# Designing a nanobody against a HicA-family toxin

The target is a bacterial addiction module toxin of the HicA family.

Target sequence: MKYGELTKKLRRLGIEFRRQARGSHEIWWDPKRKLYTVIPNHPGKEIKRKTLAGILRDFGLKEDDLGRL

Starting nanobody, numbered sequentially: EVQLVESGGGLVQPGGSLRLSCAASGFDVRYYAMAWFRQAPGKEREGVSGIRLTEPSTYYADSVKGRFTISSDNAKNTVYLQMNSLRPEDTAVYYCARSLTLQLEYNYDDYQEYWGKGTLVTVSS

Modelled complex:
């Protein structure tokens, strides 16, 4: 899953860009729950499986949840 | 003032157990991601385990799954790491951190907001 597809799906859950961090890293958050994650913005590259797992963990999501979005 | 104080480290034989404690002050551990990291001599610091009680979630590194358990005692504002079936490769300084994220698979030092000073765990015959 690439950055554009992931962030599109997260936005459907009310998760938003918060701020730029170091390098290509972005802070994204769910403002209702005050939960945060870090997403590398590398357009055209697949997000590493371990990175995706950590992002989903931050929001209490599983990969099946992304399949429905 | 935010402070994190680790304790419970020591020398233990392979197969033994230890419980590490991280006493937090200046904030309520229930509302933050709390994590344990470790650094072995000559190695980079690595994520071991993490916990968040709101929207509950836990993380364990593959190398410790089934042997380590993270928990908290909210009345004492303290996070624990129960370490069972210890191996020599678990030898490290163990650090408590308050983290922005439970994305602990990588060494993202910039995203741990506060660190403790560490407690040494030595696993040796």

All structures and binding effects described here are computed, not measured.

## CDR2 and CDR1 near target L35

What does L53S+E55P in CDR2 do to the starting nanobody?

Result: Predicted affinity increases, and this mutant becomes the current lead. E55 lies against target R33 and L35, forming a salt bridge with R33. Proline gives up that bridge and rests on target L35 and G60, so the charge pair appears dispensable. Position 53 has no stable contact before or after, but neither substitution can be credited alone.

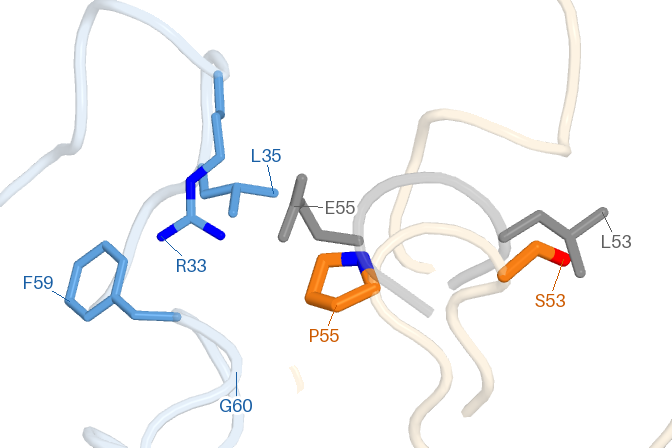
L53S+E55P with target R33, L35 and G60; old side chains are gray, new ones orange and target residues blue. Only one of the repeated predictions is pictured each time, with dashes for its possible hydrogen bonds; only those that persist from model to model count as bonds in the text.

How does the current lead respond to Y32K in CDR1?

Result: Computed binding goes up, and K32 is carried forward. The tyrosine has no lasting contact and the lysine only grazes target L35, which hardly explains the gain. The effect may be indirect: among other adjustments, binder L100 comes to rest on target I27, and binder P55 trades target L35 for R57.

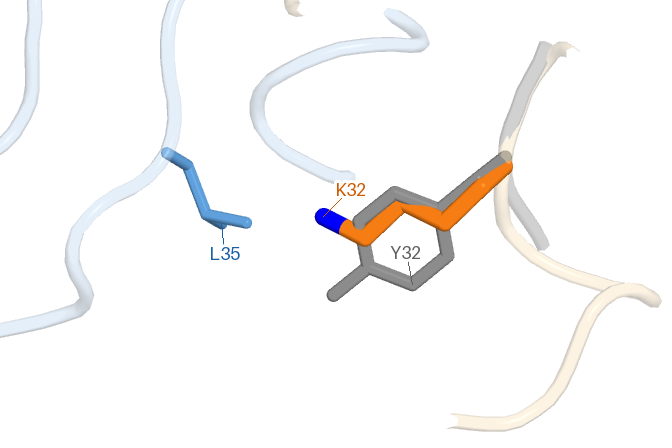
Y32K beside target L35, with the old binder laid onto the new pose.

## Around target I27, L35 and Y36

What happens with L100G in CDR3?

Result: Predicted affinity decreases sharply. The leucine covers target I27 and Y36, whereas glycine, with no side chain, only brushes Y36. Binder Y111 also loses contact with I27, suggesting that the leucine supports a shared hydrophobic cluster.

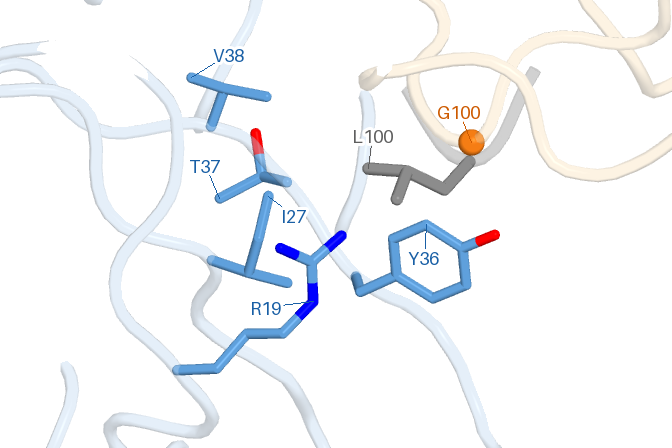
L100G with target I27, Y36 and T37.

How does R52K+L100F+Y108E fare?

Result: Computed binding goes far down. F100 still meets target Y36 but loses I27, perhaps because a flat ring fits less well than branched leucine. Binder R52 sits near the like charge of target R57, while K52 hydrogen-bonds to the target D58 backbone. E108 touches target R22, as the tyrosine does. The loss cannot be assigned to one substitution.

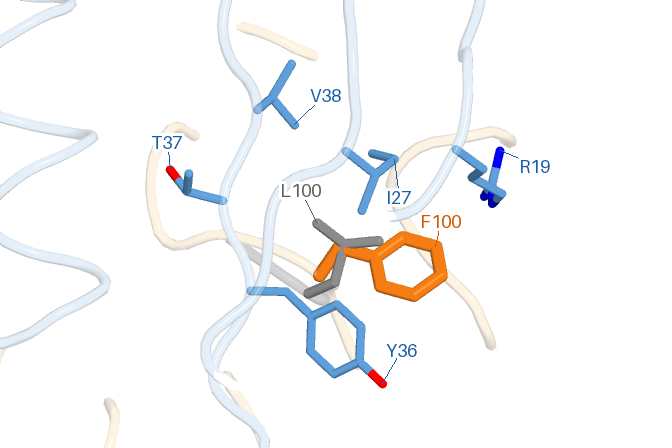
L100F with target I27, Y36 and V38.

What is the effect of P55H in CDR2?

Result: Predicted affinity decreases. Proline rests on target R57, while histidine lies against target R33 and L35. CDR2 gains hydrogen bonds to the target backbone, but binder T101 and L102 lose their packing against target V38 and D58, respectively. The cost in CDR3 may outweigh the gains in CDR2.

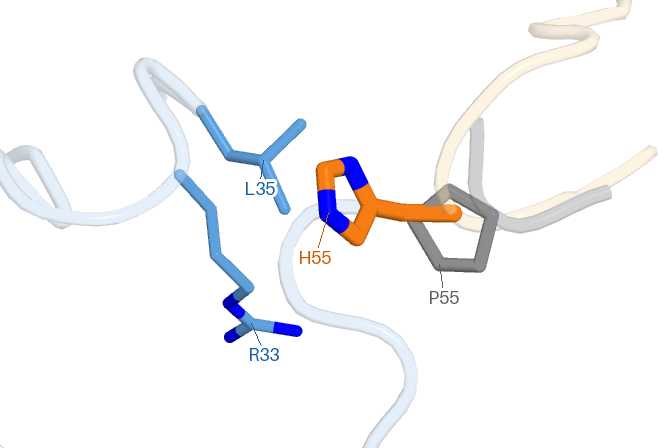
P55H beside target R33 and L35, with the old binder laid onto the new pose.

What does R52W+Y108S+D110K do?

Result: There is a large decrease in predicted affinity. Tryptophan removes the like-charge pairing with target R57, spreads over target L35, Y36 and D58, and hydrogen-bonds to D58. However, S108 loses the tyrosine's contact with target R22. D110 leans on R22 and makes a backbone hydrogen bond to target R19, whereas K110 scarcely reaches either. A lysine beside these arginines is plausibly repelled, although it is not tested alone.

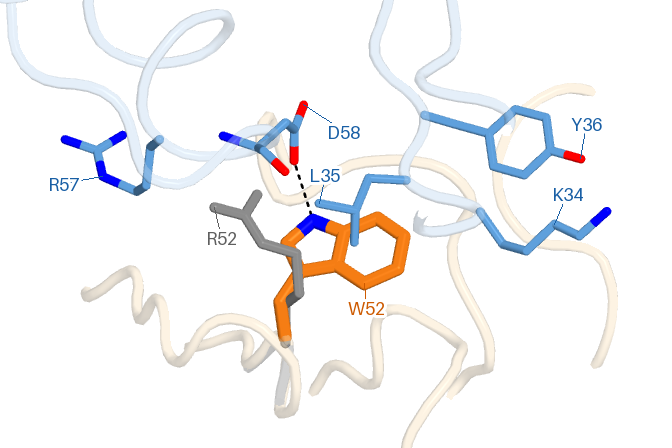
R52W with target L35, Y36, R57 and D58, the old binder laid onto the new pose.

## CDR3 along the target's strands

What follows from T101A+Y111N?

Result: Computed binding goes down steeply, and the pose shifts. T101 touches target V38 and hydrogen-bonds to target D58; alanine lacks the hydroxyl and touches target T37 instead. Y111 spans target A21, R22, I27 and V38, of which the smaller, polar asparagine keeps only V38. Either loss could account for the drop.

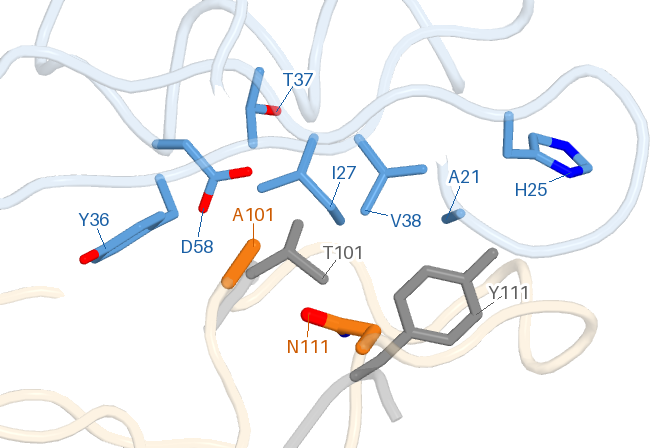
T101A+Y111N with target A21, I27, T37, V38 and D58.

What if two hydroxyls are removed by Y106F+Y111F?

Result: Predicted affinity decreases. F106 stays on target H25 and V38. F111 keeps target A21, I27 and V38 and exchanges R22 for H25, while binder E113 loses target Y36. With the ring packing largely preserved, the contacts do not clearly explain the decline.

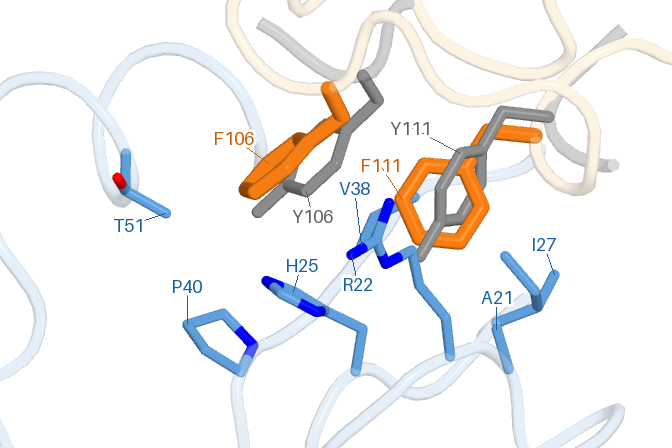
Y106F+Y111F with target A21, R22, H25, I27 and V38.

How does the L100N mutant compare with the current lead?

Result: Its computed binding goes far down. Asparagine is close to leucine in size, yet it only skims target I27, Y36 and T37, where leucine sits against I27 and Y36. Together with the glycine mutant, this suggests that the site needs both bulk and nonpolar character.

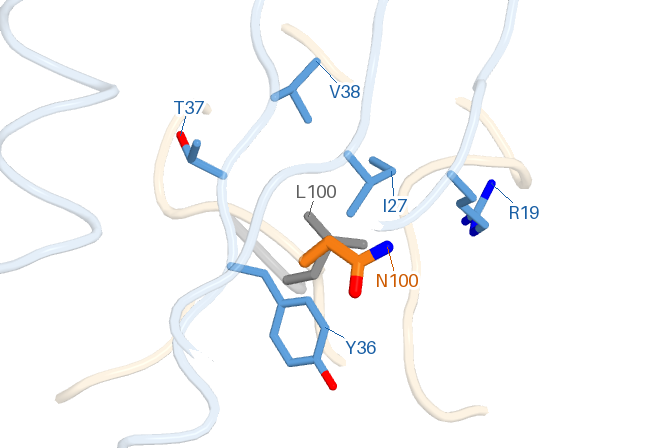
L100N with target I27, Y36 and T37.

What does Y106V change?

Result: Predicted affinity decreases. The tyrosine ring lies on target H25 and V38, while the shorter valine finds no stable partner. Binder Y111 gains a hydrogen bond to H25, but in this setting that apparently does not make up for the missing ring.

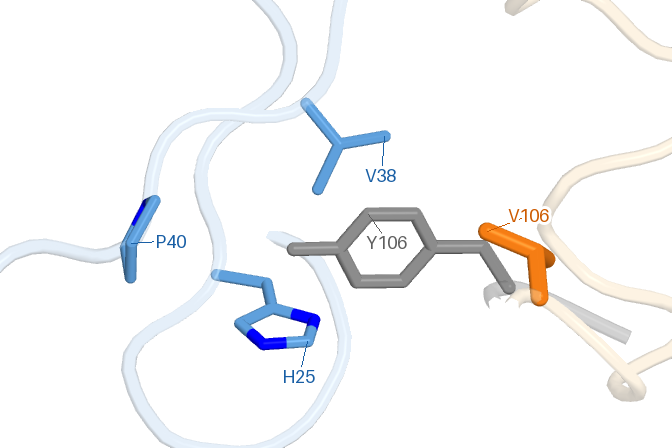
Y106V with target H25, V38 and P40.

## CDR1 and CDR3

What comes of K32Y+N107L?

Result: Computed binding goes down. Restoring Y32 removes the lysine's faint contact with target L35, and position 107 has no consistent contact as either residue. Binder E113 also leaves target Y36. The direction agrees with the earlier Y32K mutant, but N107L may contribute, and the contacts explain little.

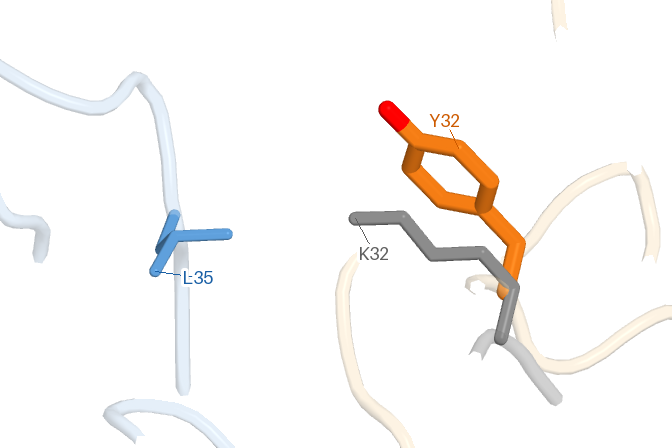
K32Y beside target L35.

## The target helix and its neighbors

What does T101Y do to the current lead?

Result: Predicted affinity decreases greatly. The mutant cannot be placed reliably on the target, so its contacts are unknown. Threonine fits against target V38 while hydrogen-bonding to target D58, and a tyrosine is probably too large to do the same, despite also having a hydroxyl.

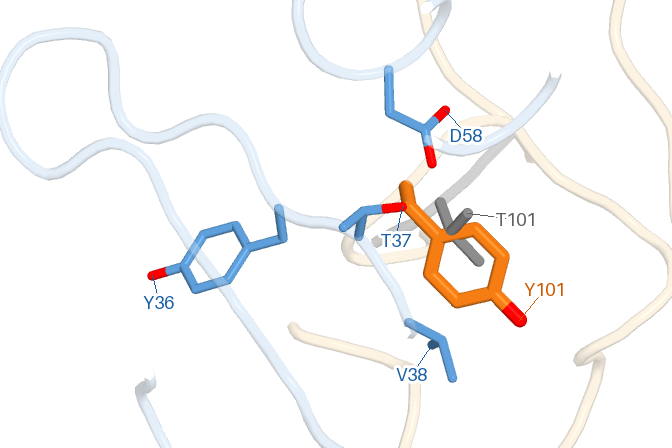
T101Y with target T37, V38 and D58.

How does R52L+L100A turn out?

Result: Computed binding goes down sharply. L52 removes the positive charge near target R57 and barely reaches that residue. A100 still touches target I27 and Y36 and adds a backbone hydrogen bond with target T37, but binder Q103 loses its own bond to T37. Alanine's smaller nonpolar surface is a likely cost, although R52L cannot be excluded.

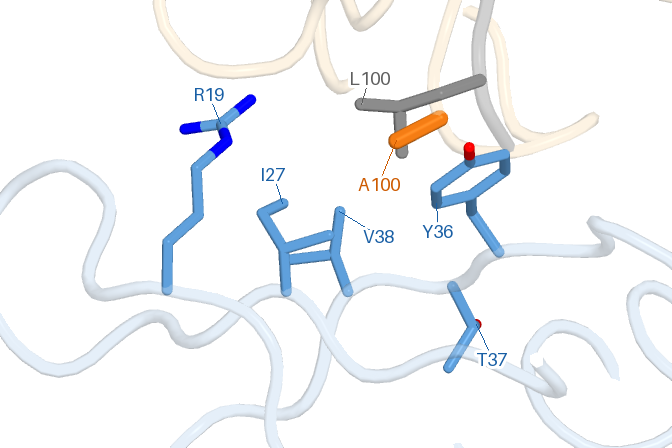
L100A with target I27, Y36 and T37.

What about L102S+E105R+Y106H?

Result: Predicted affinity decreases by a wide margin, and no dependable pose emerges. In the current lead, L102 lies against target R57 and D58 with a backbone hydrogen bond to D58, E105 grazes target T51, and Y106 covers target H25 and V38. Losing leucine's bulk or adding positive charge near a basic helix could hurt, but these causes cannot be separated.

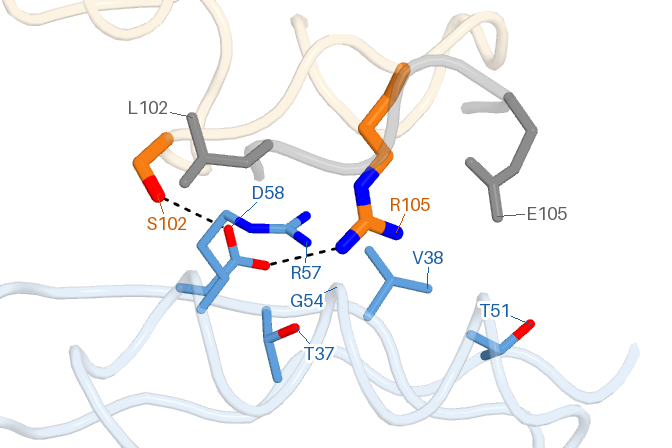
L102S+E105R with target T51, G54, R57 and D58.

What happens with P55Y+Q103L+Y106S?

Result: Computed binding goes up, the pose shifts, and this mutant becomes the current lead. Y55 lies on target R33 and L35, replacing proline's contact with R57. L103 gives up glutamine's hydrogen bonds to target T37 and the V38 backbone, and sets a nonpolar side chain against target V38 and G54. Binder R52 and S57 gain hydrogen bonds to the helix backbone.

S106 leaves target H25 and V38, but binder Y108 covers them in the new pose, which may explain why losing the ring is tolerated here and costly in Y106V. The gain belongs to the combination, as none of these substitutions is tested alone.

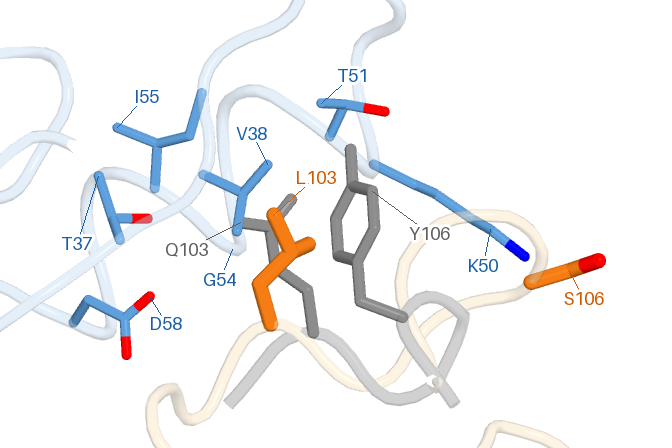
Q103L+Y106S with target T37, V38, T51 and G54.

What if S53L+Y55E+L103Q restores three starting residues?

Result: Predicted affinity decreases. E55 recovers the salt bridge with target R33, Q103 regains its hydrogen bonds to target T37 and V38, and position 53 still has no stable contact. Elsewhere, binder S57 and N107 lose hydrogen bonds to target R57 and R22, and binder D62 loses a salt bridge with target K50. The restored polar contacts seem to come at the expense of others.

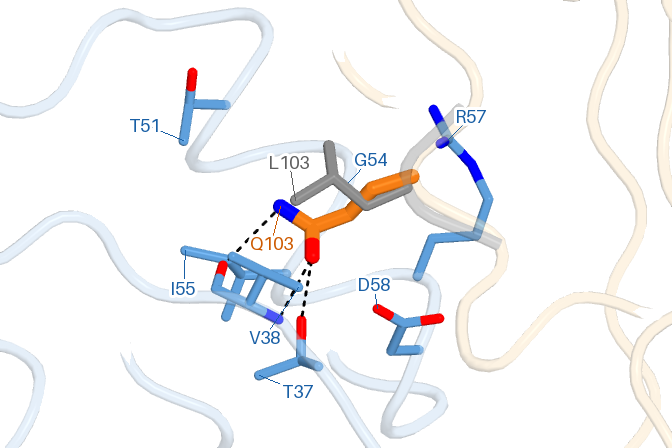
L103Q with target T37, V38, G54 and I55.

What is the effect of Y55H+Y59F+L102R?

Result: Computed binding goes far down, and the pose is too uncertain to interpret. In the current lead, Y55 rests on target R33 and L35, while Y59 and L102 both lean on target R57. The L102 backbone also hydrogen-bonds to target R57 and D58. An arginine there could repel R57, though the other substitutions may share the cost.

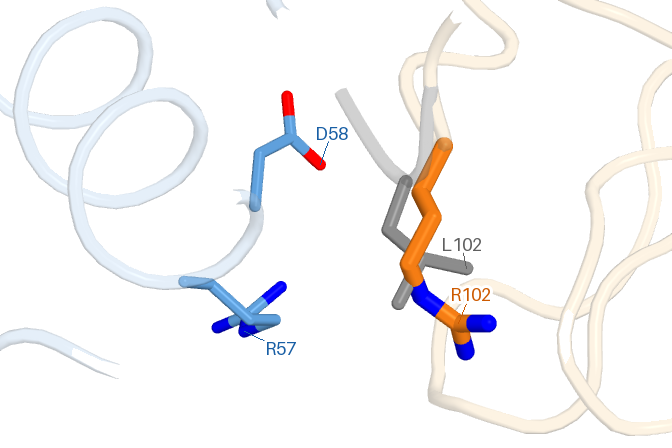
L102R beside target R57 and D58.

## The whole interface

The best design overall carries Y32K+L53S+E55Y+Q103L+Y106S, and its predicted affinity is far higher than that of the starting nanobody.

Final sequence: EVQLVESGGGLVQPGGSLRLSCAASGFDVRYKAMAWFRQAPGKEREGVSGIRSTYPSTYYADSVKGRFTISSDNAKNTVYLQMNSLRPEDTAVYYCARSLTLLLESNYDDYQEYWGKGTLVTVSS

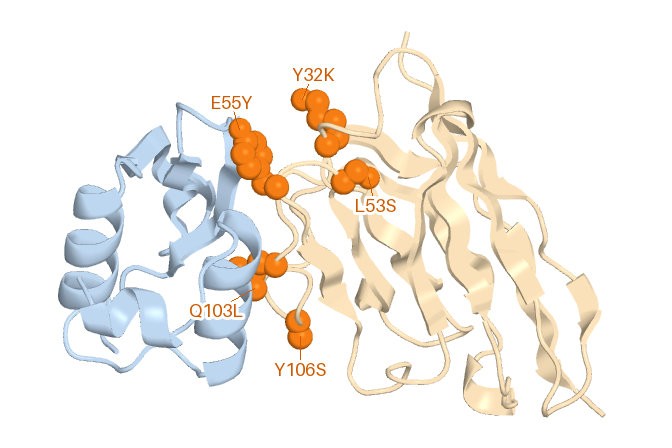
The final complex, with the target pale blue, the binder pale orange and side chains that differ from the start as orange spheres.

The predictions favor a binder whose CDR3 spans the target's strands and helix. On the strands, they favor leucine at 100 against target I27 and Y36, tyrosine at 111 over target A21, H25, I27 and V38, and another aromatic ring on H25 and V38, supplied here by Y108. At the helix, they favor the small hydroxyl-bearing T101 bonded to target D58 and L102 against target R57. L103 suits target V38 and G54, at least alongside Y55 and S106.

Around this core, the modelled interface pairs acidic binder residues D62, E105 and D110 with target K50, R57 and R22, respectively. In CDR2, R52 and Y55 cover target L35, and Y59 rests on target R57. Lysine is preferred to tyrosine at binder position 32, for unclear reasons.

Single substitutions argue most clearly against glycine or a polar side chain at 100 and a bulky one at 101. Combined mutants also suggest avoiding positive charge at 102, 105 and 110, and a small polar residue at 111.